A binder for this site on the YCII-related domain-containing protein from Alphaproteobacteria had to meet two kinds of chemistry. One target helix exposed methionine, tryptophan and small residues, with charged side chains toward one end, while the neighbouring loops and strands mixed proline rings with polar side chains and backbone groups. The problem was to cover the nonpolar surface without leaving buried polar atoms short of partners. All structures and binding effects reported here were computed, not measured.

Target sequence: MAMKTFLALYMGSDTPMDPSSLSDETKTKGMAAWGQWMADHAAAVVDGGGPLGKTKKTGADGVSDIRNRVAGYVIVRAESHEAAAAMFENHPHFAIFPGDSVEIMERLPVPGQG

Starting minibinder, 90 residues: GLEELEEEMEELLEELERLLEEGASLSEIIDELVKMLKVLLKIAKRDPGVAKKYMIQIVRIFRKRGKPSKYSRLLFFMPIFVFGDDEDNQ

Structure prediction before any mutation:
Amino acid sequence: MAMKTFLALYMGSDTPMDPSSLSDETKTKGMAAWGQWMADHAAAVVDGGGPLGKTKKTGADGVSDIRNRVAGYVIVRAESHEAAAAMFENHPHFAIFPGDSVEIMERLPVPGQG
Amino acid sequence: GLEELEEEMEELLEELERLLEEGASLSEIIDELVKMLKVLLKIAKRDPGVAKKYMIQIVRIFRKRGKPSKYSRLLFFMPIFVFGDDEDNQ
């Protein structure tokens, strides 16, 4: 079975997270759970990704500063879109930390190559 | 007290360096970093400057060893959780 490649975006809430509102227990439990997720899925991870900073938008009206709620990313491979999405069920980003969700979409293959 | 926490931190730093030198698993490094976070949170409540000193040392250990990118997410969490940062794109 051919594996497909997916971009997963860690989406924040409409309001930026305030780390000072998290208990020490939440901070340590969340970091441990996120680390465990990374360890459990290491073979499927193509690019471990990372946190993302502030956003500049370059468009027809020039360059501006915006907020698009993307806090980080990871690139994974899986047999299907549903399988890729299942990897993030109960993910600490939203199950322990006050993240909103993870959005997963396929990096489409180049047309004409098998 | 603070002196006891600093001693604990020094032991954890030595263990981290040993684990990285030995090529320890991702899980082993994660466990060590979580232990360090717990101690750093306690240190920061007493003296944030001391906590910052140790956070800098942790980063130096990873840089010294040609830090693998696979730890960057956790290394990003630690200073945010210890010192706070409300300007990240989240």

At the start, binder helix 2 laid L26, I30, V34, L37, K38 and L41 along the target helix from A39 to D24, and binder K45 formed a salt bridge with that aspartate. Binder helix 4 set R73, L74, F76, F77 and M78 against the surface around target M31, W34 and P51. Farther along, binder I80 met target P19, and binder F81 met target K27 and F97. This design was the first baseline.

With I30V/N89L in place, the binder was predicted to outperform the baseline. Binder V30, a carbon smaller than isoleucine, kept the contact with target G35. In the binder's tail, N89 had grazed target R67, whereas L89 found no consistent partner. These contacts did not explain the gain, and neither mutation could be credited alone. Both were carried forward as the new baseline.

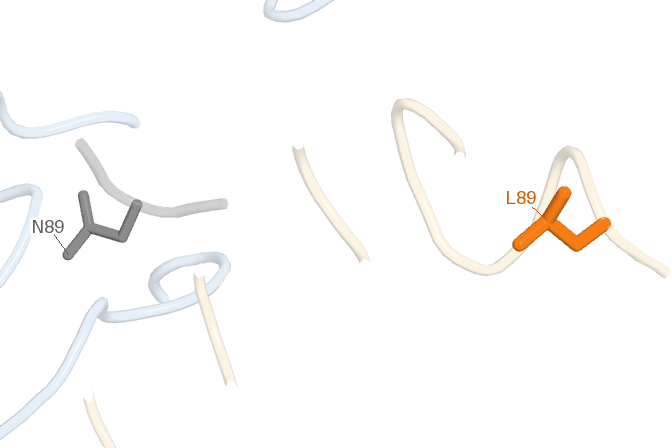
N89L, with the old binder laid onto the new pose and no target residue near enough to draw; close-ups show old side chains in gray, new ones in orange and target residues in blue. Dashes in these pictures mark polar contacts in a single prediction; the description keeps to bonds found in a majority of the models.

L74R/F77V pushed predicted binding sharply downward. On binder helix 4, L74 had rested against target M31 and M38, and F77 against target M31 and W34. The variant could not be placed reliably on the target. Bringing a charge to this nonpolar patch while removing an aromatic ring was a plausible cause, although the two effects were not separated.

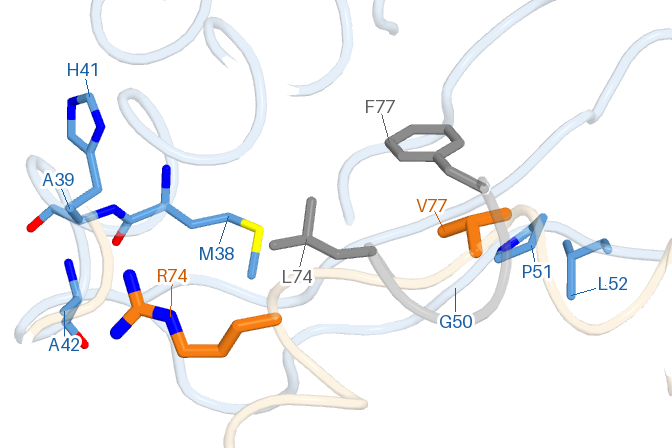
L74R/F77V laid onto the earlier design's pose, with target M38, A39, H41, A42, G50, P51 and L52.

The V30Q/G84W variant was expected to bind far less strongly than the baseline. Binder V30 had covered target G35, and binder G84, in the tail, had only brushed target P19. No dependable binding arrangement emerged. A long polar glutamine may have fitted poorly over the glycine, or tryptophan may have crowded the tail and restricted its backbone.

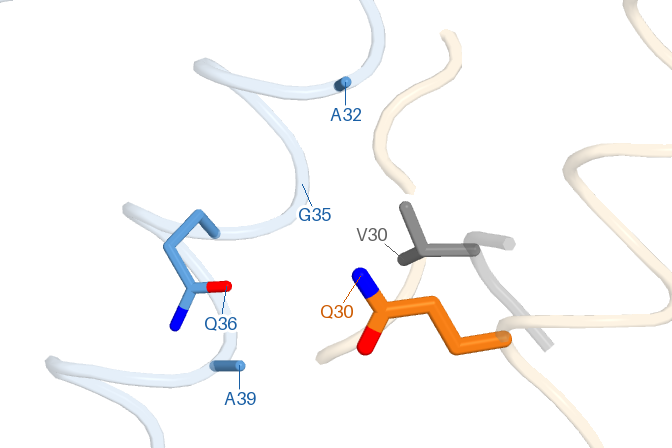
V30Q beside target A32, G35, Q36 and A39.

The affinity prediction for L26V/L37I was a steep decline from the baseline. On binder helix 2, L26 had contacted target M38 and A39, and L37 had contacted target T28 and M31. The variant's position was too uncertain to assign new contacts. Both replacements remained hydrophobic, but branching next to the backbone changes a side chain's reach and generally suits a helix less well, which may have mattered here.

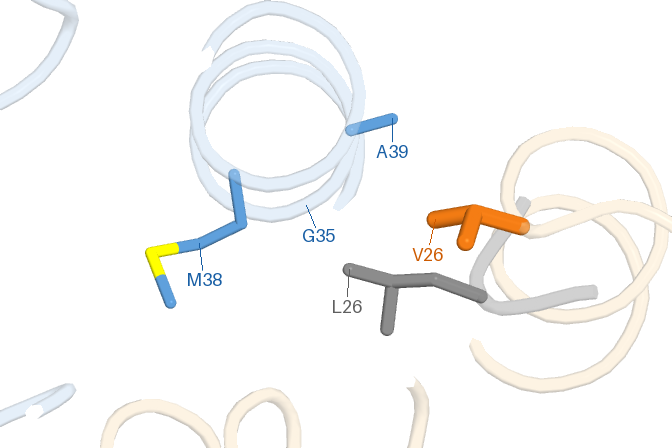
L26V with target G35, M38 and A39.

Put simply, L41N made the modelled binder stick to the target much less tightly. Binder L41, on helix 2, had lain against target D24, and the asparagine variant had no well-defined placement. This single mutation suggested that leucine's nonpolar bulk, or its support of the helix, was useful even beside a charged target residue.

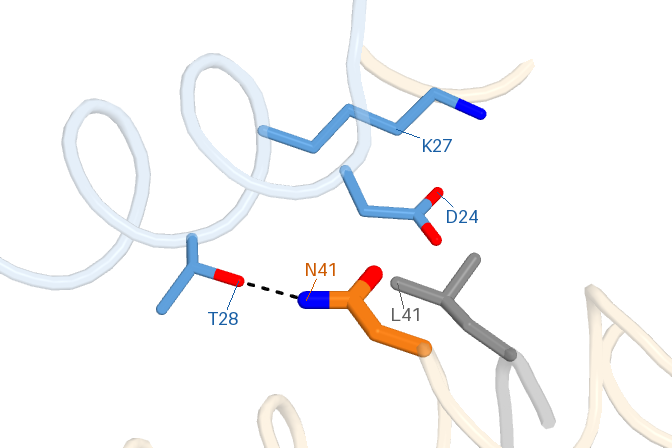
L41N near target D24, K27 and T28.

The S27M/L74A variant, set against the baseline, was a weaker predicted binder. On binder helix 2, S27 had scarcely reached target A39, while M27 spread over target G35, Q36 and A39. On helix 4, however, A74 kept only a glancing contact with target M31, where leucine had engaged both M31 and M38. The added surface may have failed to make up for the lost packing against the methionines.

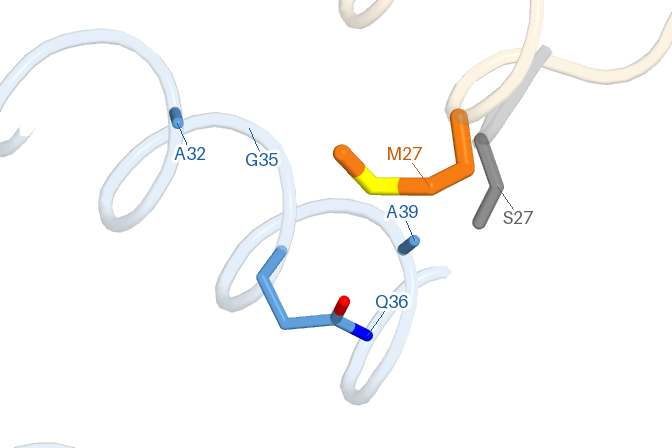
S27M alongside target A32, G35, Q36 and A39.

With V34I/L41I in place, the binder fell far short of the baseline in predicted binding. Both helix 2 positions kept their partners: target M31 and A32 for binder I34, and target D24 for binder I41. The contacts therefore left the loss unexplained, though an extra carbon or a shifted branch could have disturbed a close fit.

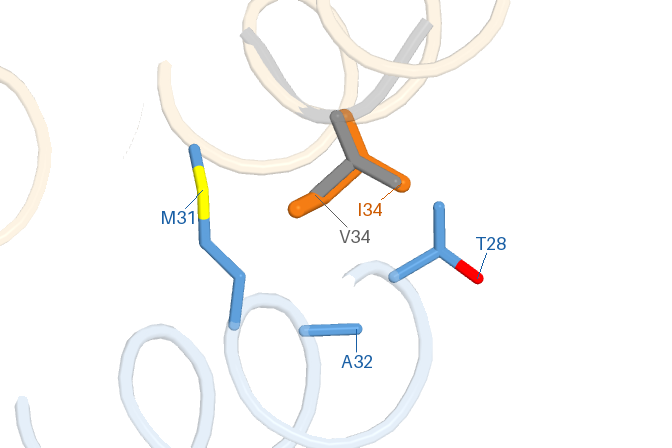
V34I with target T28, M31 and A32.

L33F/F76I drove computed binding a long way down. Binder position 33, on helix 2, stayed at the fringe of target M31. On helix 4, I76 still met target P51, and binder F81 gained a contact with target M31. Nothing there accounted for the drop. Aromatic rings often pack well against proline, so losing that pairing was one possibility, and strain from the bulkier F33 was another.

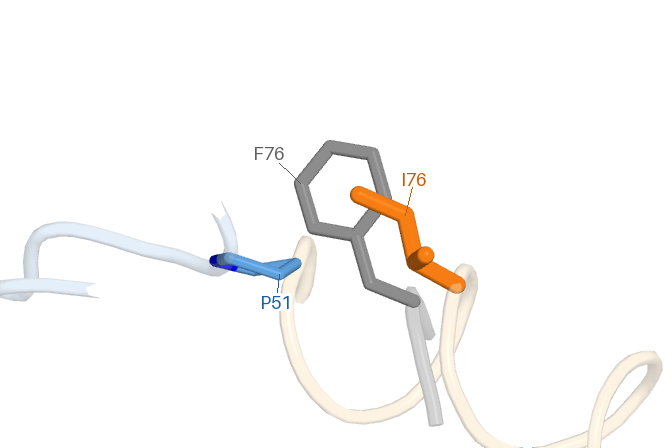
F76I next to target P51.

The K38Y/L41H variant was predicted to bind much less strongly. Binder K38 and L41, a turn apart on helix 2, had leaned on target T28 and D24, respectively. With rings at both positions, no trustworthy complex was obtained. The result agreed with L41N in suggesting that polar residues were poor substitutes for this leucine, but the tyrosine could also have contributed.

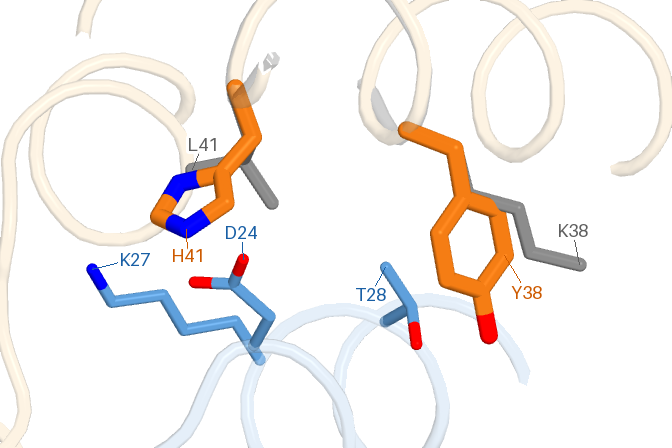
K38Y/L41H laid onto the earlier design's pose, with target D24, K27 and T28.

For Q90N, predicted affinity showed an improvement over the baseline. Q90, at the binder's C terminus, had made no lasting contact. N90 settled against target G53, formed a backbone-to-backbone hydrogen bond with target L52, and hydrogen-bonded to target T55 and N68 and to the backbone of N68 and V70. Binder D88 also gained a main-chain pairing with target K54. Shortening the side chain by one methylene apparently positioned the amide where it could fasten the tail to these polar groups. Q90N was kept, making I30V/N89L/Q90N the baseline.

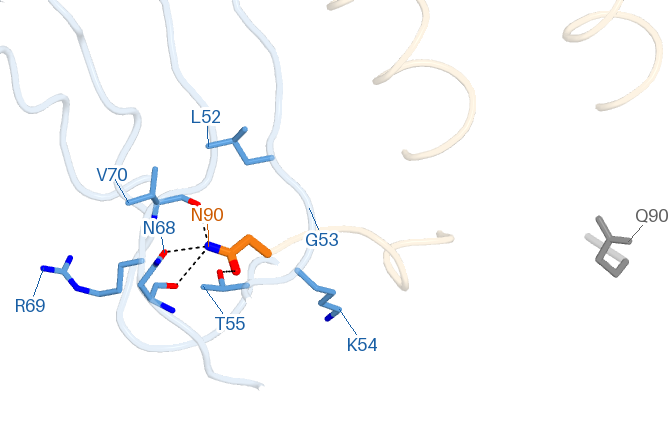
Q90N, with the old binder laid onto the new pose, among target L52, G53, K54, T55, N68, R69 and V70.

With K45R in place, the binder roughly matched the baseline in the prediction. Arginine on binder helix 2 preserved the salt bridge that lysine had made with target D24, so either positive group seemed adequate. The baseline retained K45.

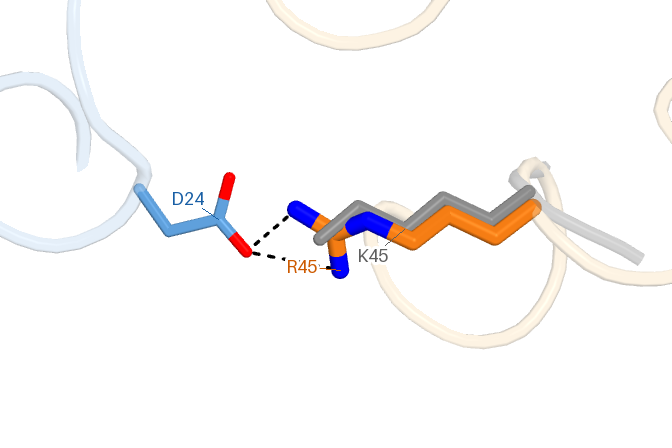
K45R with target D24.

M78Q sent modelled binding steeply downward. Binder M78, on helix 4, had nestled against target M31, and the variant's placement became unreliable. Glutamine is about as long as methionine but ends in an amide that needs hydrogen-bond partners, which a methionine surface was probably ill suited to supply.

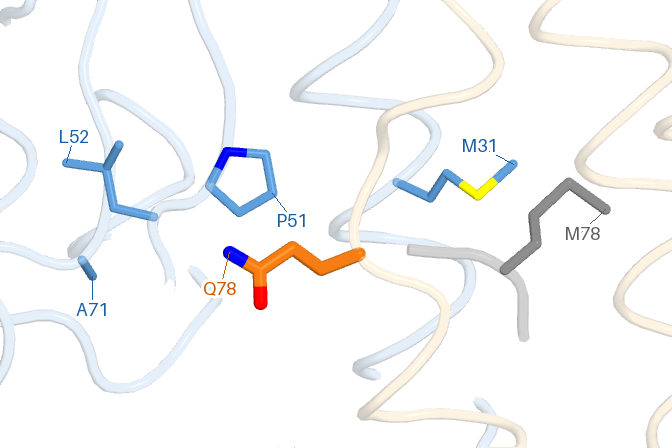
M78Q laid onto the earlier design's pose, with target M31, P51, L52 and A71.

The M78W variant was computed to bind far less strongly than the baseline. Binder W78 lost target M31 and found no steady replacement. Elsewhere, binder L26 left target M38 and binder R73 left target W34. New contacts did not compensate: binder S27 and K70 hydrogen-bonded to target Q36 and the A42 backbone, respectively, and binder L41 reached target K27. The bulky ring seemed to shift the interface. Together with M78Q, this suggested that position 78 needed both nonpolar character and a slim shape.

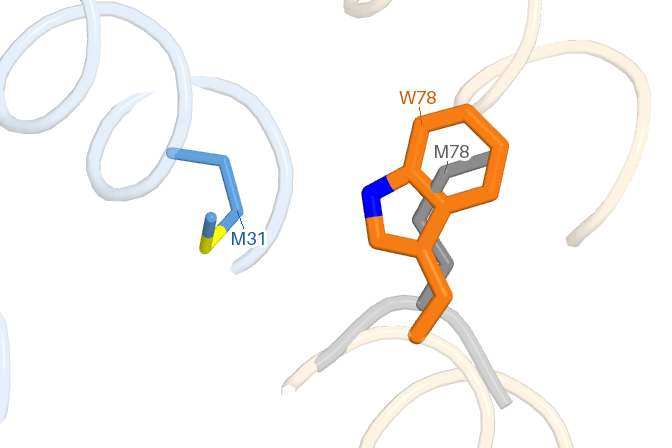
M78W beside target M31.

The affinity prediction for R73I/E87D showed no real departure from the baseline. On binder helix 4, I73 kept arginine's contacts with target W34, G50 and P51 and added target M38, suggesting that arginine had served mainly as packing surface. In the tail, binder D87 skimmed target K54 just as E87 had. Neither mutation was adopted.

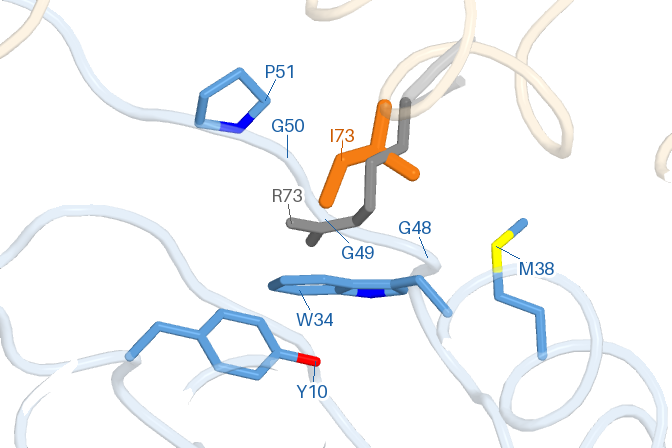
R73I among target Y10, W34, M38, G48, G49, G50 and P51.

Put simply, E87D alone left the binder predicted to stick about as tightly as before. Either acid at this tail position made only marginal contact with target K54, so length appeared unimportant. The result also implied that R73I had been nearly neutral in the preceding design. The baseline was unchanged.

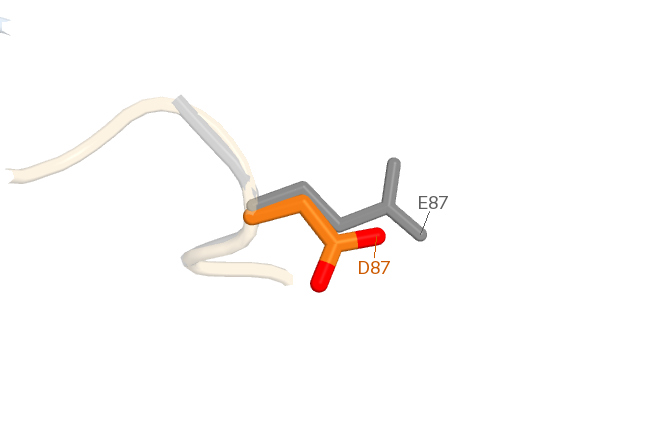
E87D, with no target residue close enough to be drawn.

The L33H/D88Y variant, set against the baseline, was a much weaker binder in the prediction. Binder H33, like leucine, hardly met target M31. In the tail, Y88 gave up the backbone pairing with target K54 and merely grazed target P51, while binder N90 lost its hydrogen bonds to target T55 and the backbones of L52 and N68. Tyrosine may have pulled the tail out of register, though an effect of histidine on helix 2 could not be excluded.

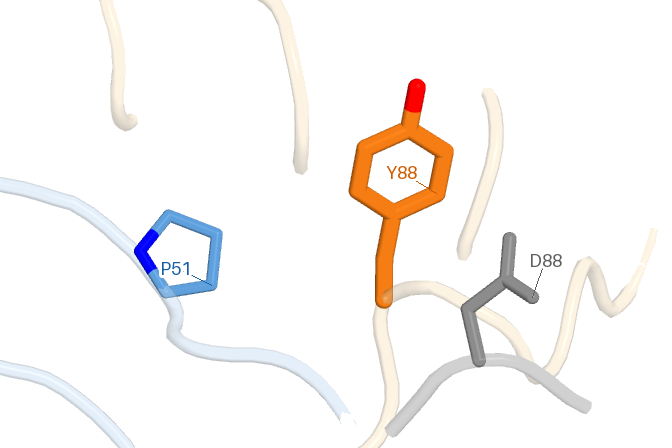
D88Y near target P51, with the old binder laid onto the new pose.

With F81N/E87D in place, the binder was expected to underperform the baseline by a wide margin. Binder F81, on helix 4, had lain against target K27 and F97 and made a backbone hydrogen bond to K27, while binder E87 had only skirted target K54. The variant had no convincing bound position. Since E87D alone had changed little, the likely cause was the exchange of the phenyl ring for a small polar amide.

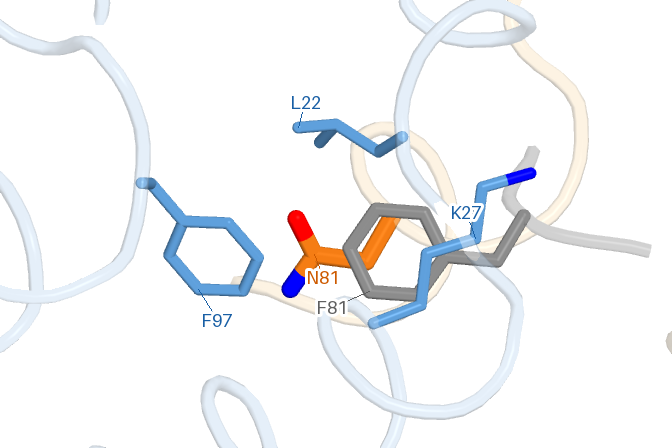
F81N with target L22, K27 and F97.

F76N pushed predicted binding downward. On binder helix 4, N76 left target P51, moved against target G49 and hydrogen-bonded to the backbones of target G48 and G49. Binder S27, L41 and R73 gained contacts with target Q36, K27 and A42, respectively, but binder L26, R73 and I80 lost theirs with target M38, W34 and P19. The new hydrogen bonds apparently did not repay the lost nonpolar packing, and F76 was retained.

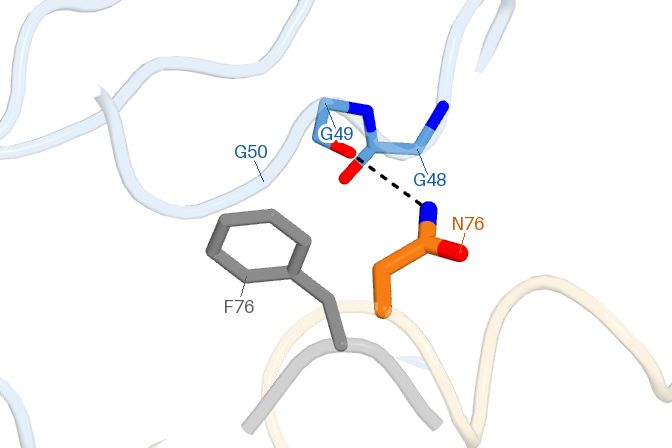
F76N, with the old binder laid onto the new pose, beside target G48, G49 and G50.

The best design overall carried I30V/N89L/Q90N and was predicted to bind better than the start, with a confidently modelled interface. Its tail lay along the target, where binder L89 also made a backbone hydrogen bond to target K54. Binder D86 rested on target P19 but sat near the like charge of target D18, a possible liability that went untested.

Final sequence: GLEELEEEMEELLEELERLLEEGASLSEIVDELVKMLKVLLKIAKRDPGVAKKYMIQIVRIFRKRGKPSKYSRLLFFMPIFVFGDDEDLN

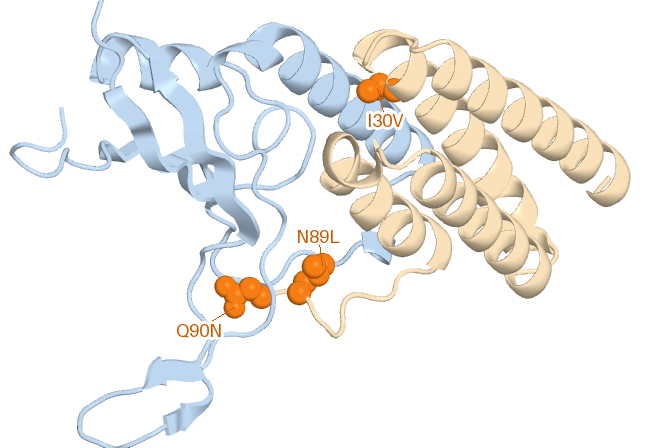
The whole final complex, with the target in pale blue, the binder in pale orange and the side chains that differ from the start as orange spheres.

The predictions favored a binder with closely fitted nonpolar helices and a hydrogen-bonded tail. The clearest helical preferences were leucine at binder position 41 beside target D24, methionine at 78 against target M31, and phenylalanines at 76 against target P51 and at 81 against target K27 and F97. Paired mutations gave less direct support for keeping binder L26, V30, L33, V34, L37, K38, L74 and F77. Binder position 45 accepted lysine or arginine, 73 arginine or isoleucine, and 87 either acid. In the tail, the predictions favored asparagine at 90 for the polar groups around target T55 and N68, with binder D88 pairing its backbone with that of target K54. They argued against polar replacements at the nonpolar contacts, against a bulky ring at 78, and against assuming that similar hydrophobic residues were interchangeable or that added contacts would make up for disturbed packing.